User: The target is a bacterial nitrogen regulatory protein of the P-II family.

Target sequence: MTLPKHPRTLLVIIAEAALEKSLARDVRRLGAHGYTVYDVRGAGHSGIREGSWEADRSIEMKVICEAEVADRIAAHVLAEYGANFGLSLFFAAVDVLRPGKY

Starting nanobody, numbered sequentially: QVQLVESGGGLVQPGGSLRLSCAASRSISDALLAGWYRQAPGKERESVASHFTGGFLNYADSVKGRFTISRDNAKNTVYLQMNSLKPEDTAVYYCTTFGRGSIPFSWGQGTQVTVSS

Modelled complex:
Amino acid sequence: MTLPKHPRTLLVIIAEAALEKSLARDVRRLGAHGYTVYDVRGAGHSGIREGSWEADRSIEMKVICEAEVADRIAAHVLAEYGANFGLSLFFAAVDVLRPGKY
Amino acid sequence: QVQLVESGGGLVQPGGSLRLSCAASRSISDALLAGWYRQAPGKERESVASHFTGGFLNYADSVKGRFTISRDNAKNTVYLQMNSLKPEDTAVYYCTTFGRGSIPFSWGQGTQVTVSS
């Protein structure tokens, strides 16, 4: 006997902390049931972003949802913010036990 | 890469209507996103209306109830019907598409919409 697992998509968005409220609004209106956010630190090839405004804060937002919803969110986020803000997005396949919550 | 050409912009009085068209150089039937964005002088580009795969639609709060996005896959064309236009709608309007996979967004050259009395 095994746990009843249901496939979902995990979308991870790493962004400037200034985008947090906008991203939270966007993921909800595009069909996500919820999200998790926390502060992160990191560096990329653009080291000059260390020392930017907002006290050099970045966030990581995690959204577990259906694959179609994750795709909508990612496309919107790239189109809306990709030209003017630092962003990283990636997807992972995950299993959940309570599919109605995601 | 898809090439996009916008048309239908112009000068219109407040309360007026315009219909923007965006002709694509190849099929857009499998585009994940086909949408309209706008940029006013001195401002950042912002989303106006988006048409996603599966028929999901998203509109900026400032245009809900006034603008309608649609697309005609047989003609490879995306439309934006703009009603009850306001001076705040003055901007260059761009269309964009985003396909499956990692292809970059395609953007048109833009069409100017000016709403003034």

Reply: All structures and binding effects discussed here are computed predictions, not measurements.

User: What is the expected effect of L33G+N58Y on binding?

Reply: It is expected to diminish binding. In the starting binder, CDR1's Leu33 rests on target Ala75, and CDR2's Asn58 on target Leu30. Glycine removes one side chain and tyrosine enlarges the other, but the variant has no reliable pose to show which matters.

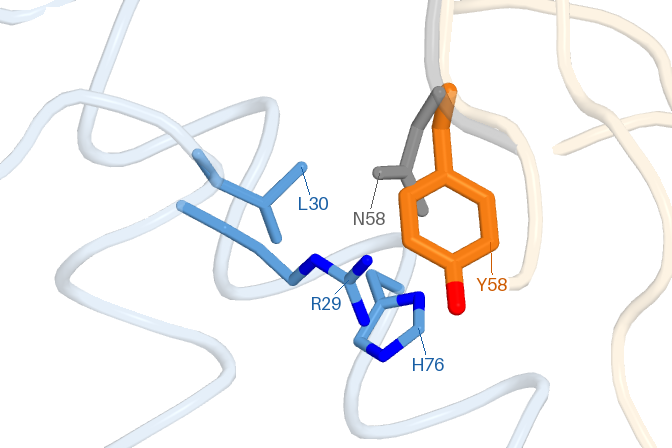
N58Y overlaid on the earlier pose near target Arg29, Leu30 and His76, with the old side chain gray, the new orange and target residues blue. Each close-up shows one of several predicted models, with close polar atoms joined by dashes; the description keeps to bonds found in a majority of the models.

User: Is L33A+F52L+T53I+F56L better, worse or tied?

Reply: Far worse, by prediction. The binder's CDR2 rings, Phe52 and Phe56, both lie against target Leu30 and Arg72, while its Thr53 grazes target Glu68. No dependable pose emerges. Leucines may cover that patch less fully than flat rings, though shortening binder Leu33 could also contribute.

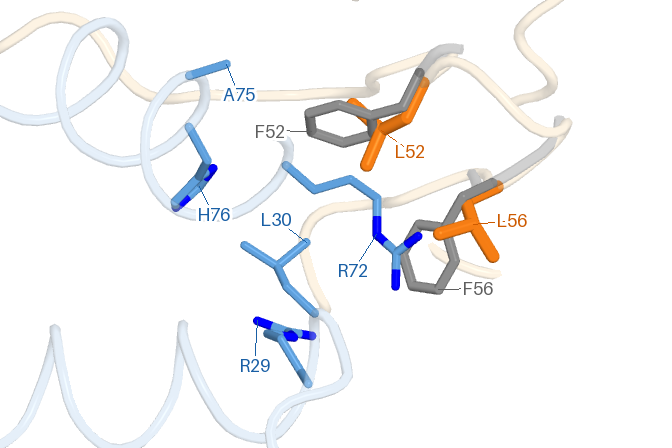
F52L+F56L overlaid on the earlier pose near target Leu30 and Arg72.

User: How would L32Y+L33Y change the interaction?

Reply: It would greatly weaken predicted binding. Binder Leu32 meets target Asp71 and Ala75, sharing the alanine with its neighbor Leu33. Two tyrosines may be too bulky against this helix, but their placement is uncertain.

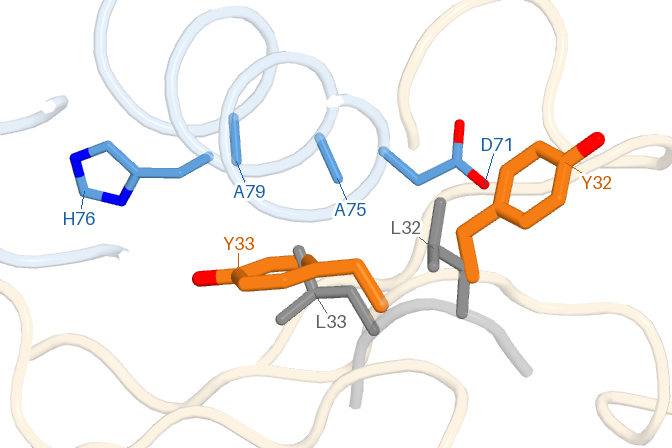
L32Y+L33Y beside target Asp71 and Ala75.

User: Is F52Y+F56N predicted to improve on the incumbent?

Reply: No, it is a large predicted step backward, with no trustworthy pose. Both edits add polarity where the binder's phenylalanines cover target Leu30 and Arg72, perhaps spoiling nonpolar packing.

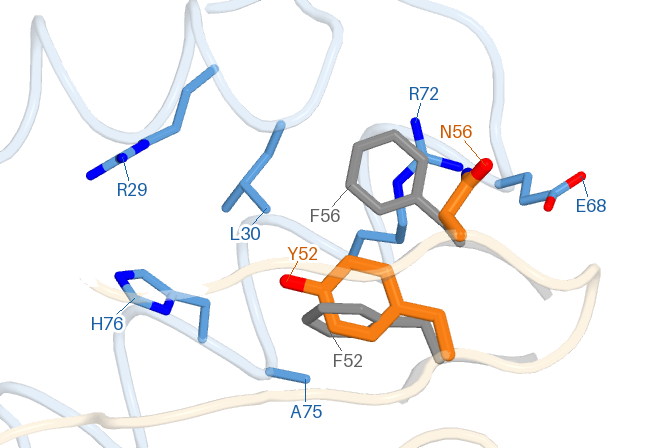
F52Y+F56N overlaid on the earlier pose near target Leu30 and Arg72.

User: Assume L33V+F56D is introduced. Does predicted binding drop?

Reply: Yes, it is predicted to drop, and the pose changes. Binder Val33 still reaches target Ala75, but Asp56 holds no stable contact where the ring met target Leu30 and Arg72. That lost packing is a plausible cause.

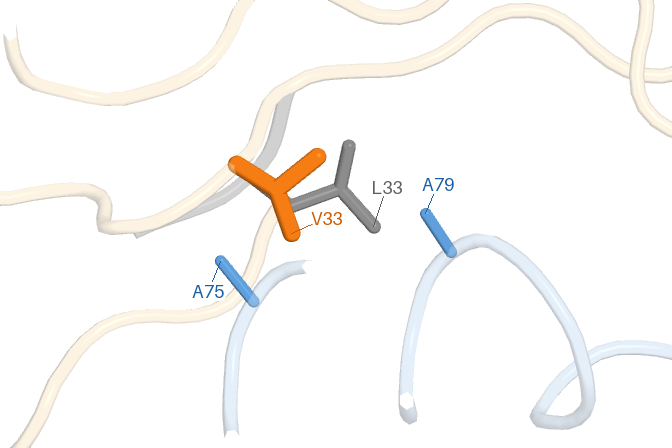
L33V near target Ala75 and Ala79, with the old binder overlaid on the new pose.

User: What should I expect from L32N+L33V+F56L+N58Q?

Reply: Sharply diminished binding is expected. All four original side chains touch the target, two around its Ala75 and two at its Leu30. Reduced hydrophobic coverage could be responsible, but the variant cannot be placed reliably.

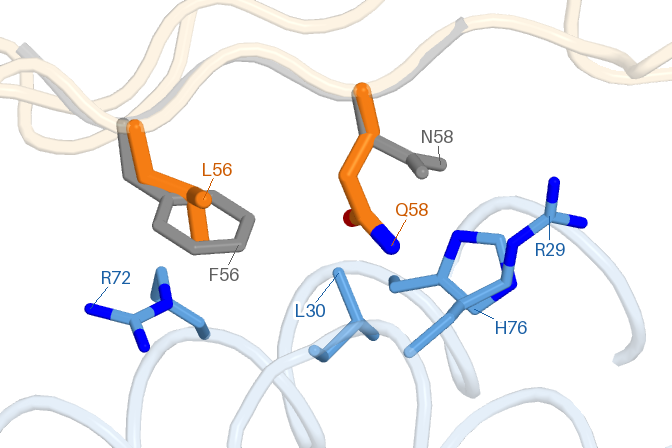
F56L+N58Q overlaid on the earlier pose near target Leu30 and Arg72.

User: Better, worse or tie for N58S+Y59K?

Reply: Worse, as modelled. Binder Ser58 trades packing on target Leu30 for a hydrogen bond to target Arg29, which position 59 skims before and after. Binder Tyr37 gains a hydrogen bond to target His76, but binder Asp61 loses its salt bridge to target Arg29. That loss, or lysine's positive charge near the arginine, may outweigh the gains.

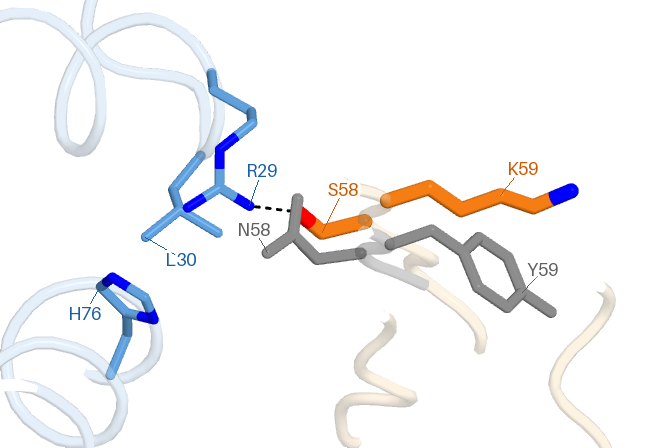
N58S+Y59K beside target Arg29 and Leu30.

User: What would F52Y+F105Y do to the interaction?

Reply: It is predicted to weaken it severely, leaving the pose unresolved. The binder's Phe105, in CDR3, sits on target Leu78 and Ala79, and its Phe52 on target Leu30 and Arg72. Each gains only a hydroxyl, which can be costly to bury without a partner.

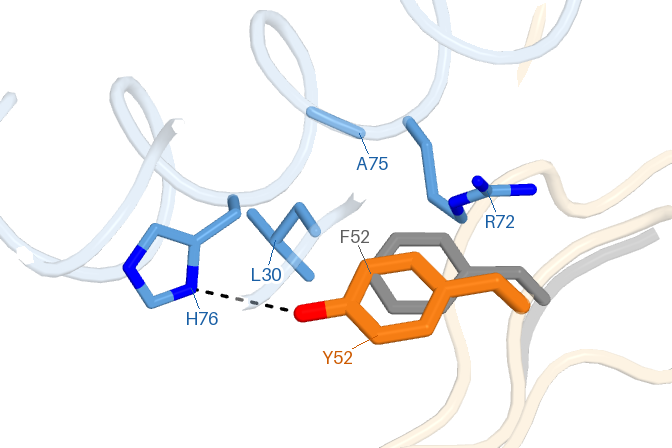
F52Y beside target Leu30, Arg72 and His76.

User: Would F52D+Y59T be an improvement?

Reply: No, a major setback is predicted, with no credible pose. Binder Tyr59 only brushes target Arg29, so the likelier cause is replacing the Phe52 ring with a short, charged group beside target Leu30, even with target Arg72 nearby.

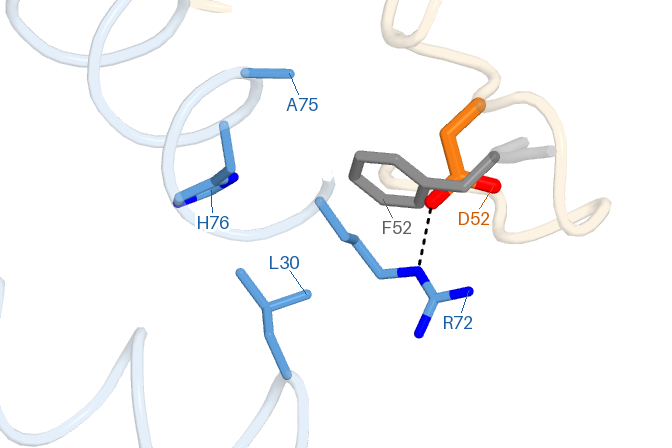
F52D beside target Leu30 and Arg72.

User: With L32I+F98L, is binding predicted to fall?

Reply: No, it is predicted to rise, and this variant replaces the start as the incumbent. Binder Ile32 touches target Asp71 and Ala75 more lightly than leucine does, while Leu98 in CDR3 keeps the contact with target Ala75. The reshaped hydrophobic pair may fit better, but the contacts do not explain the gain.

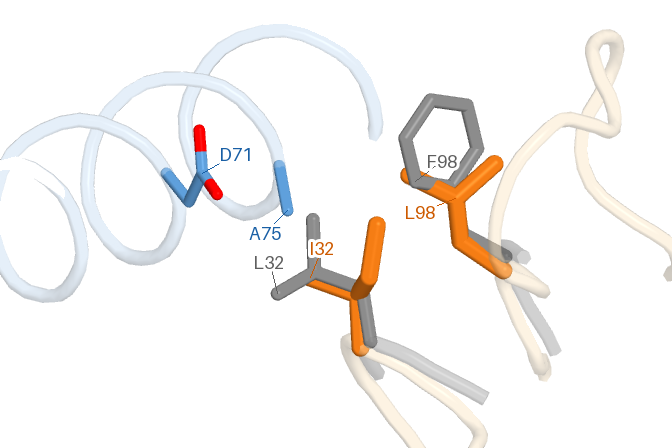
L32I+F98L beside target Asp71 and Ala75.

User: What effect is expected from F56D+F105L?

Reply: Binding is expected to diminish greatly. The binder loses one ring from target Leu30 and Arg72, and another from target Ala75, Leu78 and Ala79. The pose is uncertain, though F56D appearing in another weaker variant casts suspicion on it.

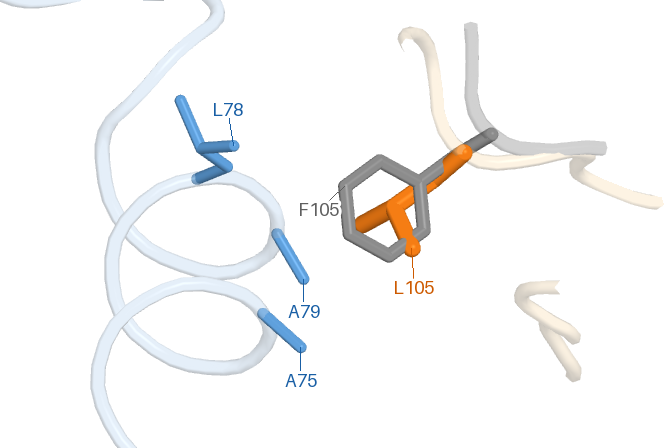
F105L overlaid on the earlier pose near target Ala75, Leu78 and Ala79.

User: How would you tag L33N+T53N: better, worse or tie?

Reply: Much worse in the predictions, without a settled pose. Binder Thr53 hardly reaches target Glu68, so the cost may lie mainly in putting a polar amide where binder Leu33 covers target Ala75.

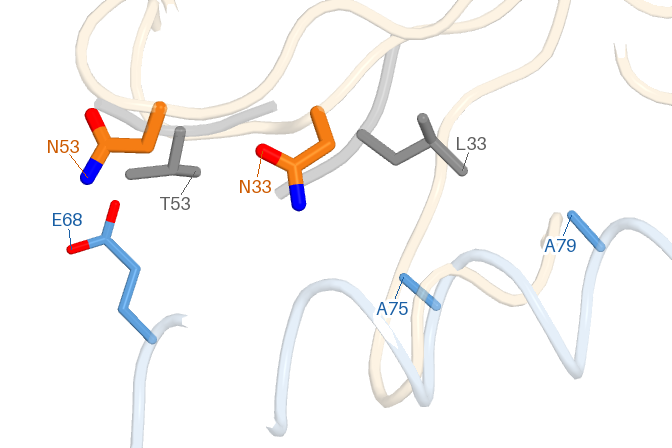
L33N+T53N overlaid on the earlier pose near target Glu68 and Ala75.

User: How would F56Y+Y59M alter binding?

Reply: It would weaken modelled binding. Binder Tyr56 stays on target Leu30 and Arg72 and adds a hydrogen bond to the backbone of target Arg29, which position 59 still just grazes. Binder Glu44 also gains a hydrogen bond to target Asn84. These contacts leave the decline unexplained, although hydrogen bonds do not always repay the cost of displacing water.

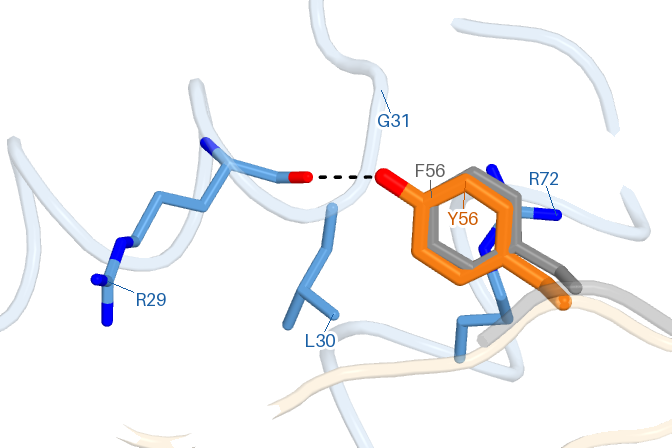
F56Y beside target Arg29, Leu30 and Arg72.

User: Does T53S+G99R+P104K+F105L improve on the incumbent?

Reply: Yes, it is a predicted improvement, and all four edits carry forward. Binder Leu105 keeps target Leu78 and Ala79 but gives up Ala75. Binder position 53 still skims target Glu68, and positions 99 and 104 have no lasting contact before or after. The source of the gain is unclear, but position 105 evidently needs no ring here.

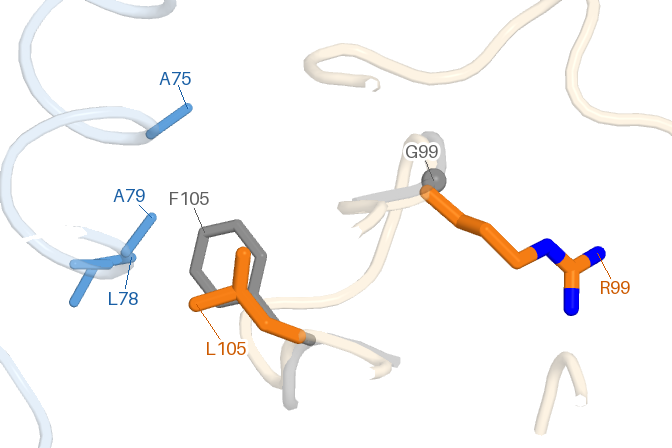
G99R+F105L with target Ala75, Leu78 and Ala79.

User: Suppose I32L+L33I+S53N+G54V is introduced. Does binding drop?

Reply: Yes, a steep drop is predicted, with no reliable placement. The incumbent's Leu33 rests on target Ala75, its Ile32 brushes target Asp71 and Ala75, and its Ser53 and Gly54 skim target Glu68. Different branching in CDR1 or lost glycine flexibility in CDR2 might disturb the fit.

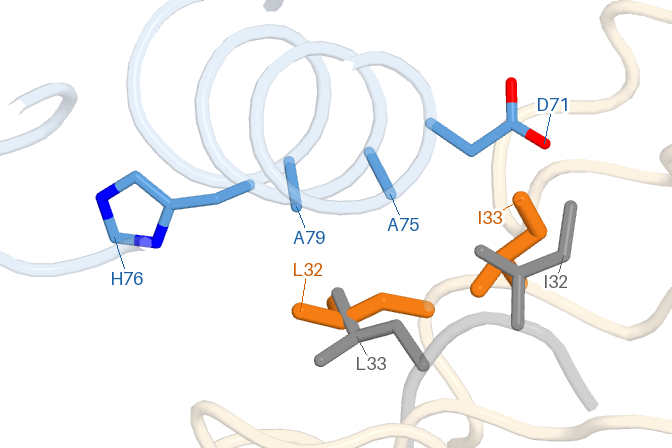
I32L+L33I beside target Asp71 and Ala75.

User: What is the expected effect of F52N+F56S?

Reply: It is expected to diminish binding drastically. Both binder rings cover target Leu30 and Arg72, with Phe52 now also reaching target His76. Small polar replacements probably cannot supply that surface, and no convincing pose remains.

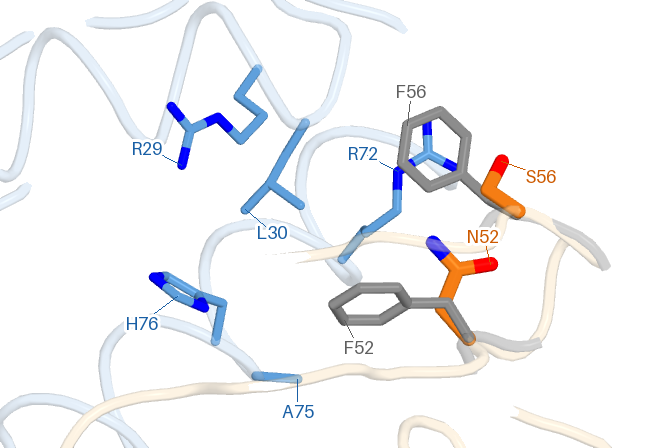
F52N+F56S overlaid on the earlier pose near target Leu30, Arg72 and His76.

User: Is N58D+I103S better, worse or tied?

Reply: Better, by prediction, making it the incumbent. Binder Asp58 keeps target Leu30 and adds packing and a salt bridge with target Arg29. That arginine loses its bridge to binder Asp61, but also its closeness to the like-charged binder Lys64. Binder position 103 gives up a faint contact with target Leu78, and binder Arg100 gains a salt bridge to target Asp71. Better charge pairing plausibly helps, though neither edit is tested alone.

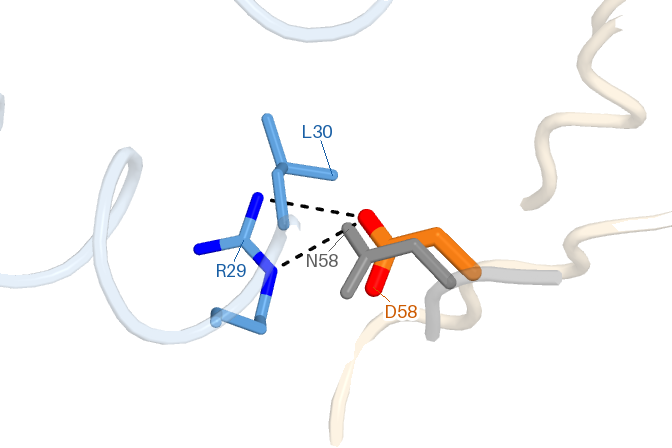
N58D beside target Arg29 and Leu30.

User: How would F52W+S53G+L98F+R100Y change the interaction?

Reply: It would weaken it greatly, according to the predictions, and the pose is undetermined. R100Y removes the charge paired with target Asp71, and tryptophan may crowd target Leu30, Arg72 and His76. The restored ring near target Ala75 and the glycine near target Glu68 could also contribute.

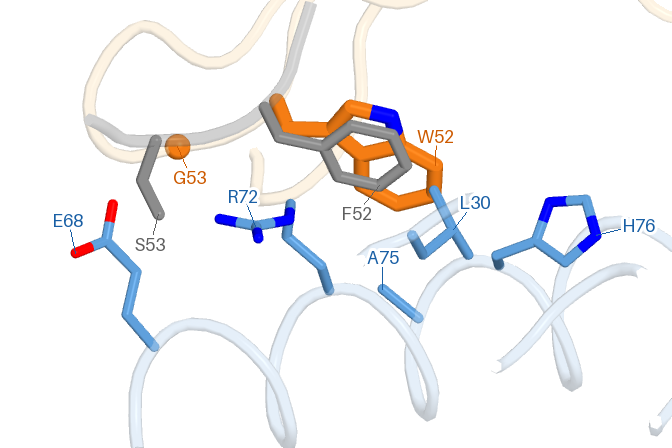
F52W+S53G beside target Leu30, Glu68 and Arg72.

User: Is I32V+L33R+F52D+S53G an improvement?

Reply: No, it is a long step backward in predicted binding, with no clear pose. Charges replace binder Leu33 and Phe52, probably disrupting packing on target Ala75 and Leu30. The other edits trim side chains near target Asp71 and Glu68.

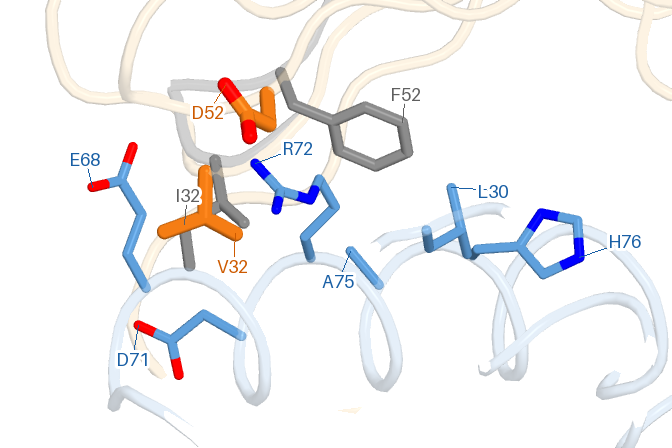
I32V+F52D overlaid on the earlier pose near target Leu30, Asp71 and Arg72.

User: Which design is best overall, and what does this target want?

Reply: The best carries L32I+T53S+N58D+F98L+G99R+I103S+P104K+F105L. It is predicted to bind far better than the start, with moderate confidence in its interface.

Final sequence: QVQLVESGGGLVQPGGSLRLSCAASRSISDAILAGWYRQAPGKERESVASHFSGGFLDYADSVKGRFTISRDNAKNTVYLQMNSLKPEDTAVYYCTTLRRGSSKLSWGQGTQVTVSS

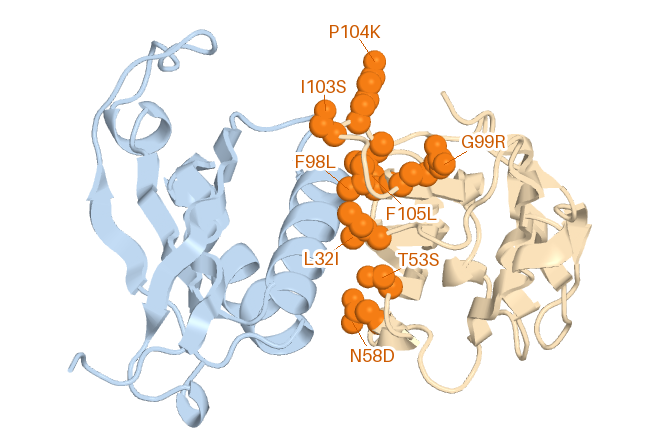
The final complex, with the target pale blue, the binder pale orange and side chains that differ from the start as orange spheres.

The predictions favor phenylalanines at binder positions 52 and 56, over target Leu30 and Arg72. Along the target helix bearing Asp71, Ala75, Leu78 and Ala79, they favor the binder's aliphatic Ile32, Leu33, Leu98 and Leu105. Complementary charges accompany this packing: binder Asp58 with target Arg29, and binder Arg100 with target Asp71. The unedited framework residues Tyr37, Ser47 and Trp107 add contacts around target Ala79 and Glu80.

The predictions argue against replacing binder Leu33, Phe52 or Phe56, whether with polar, charged or even closely similar side chains. Every variant combines edits, so these preferences for individual positions remain inferences.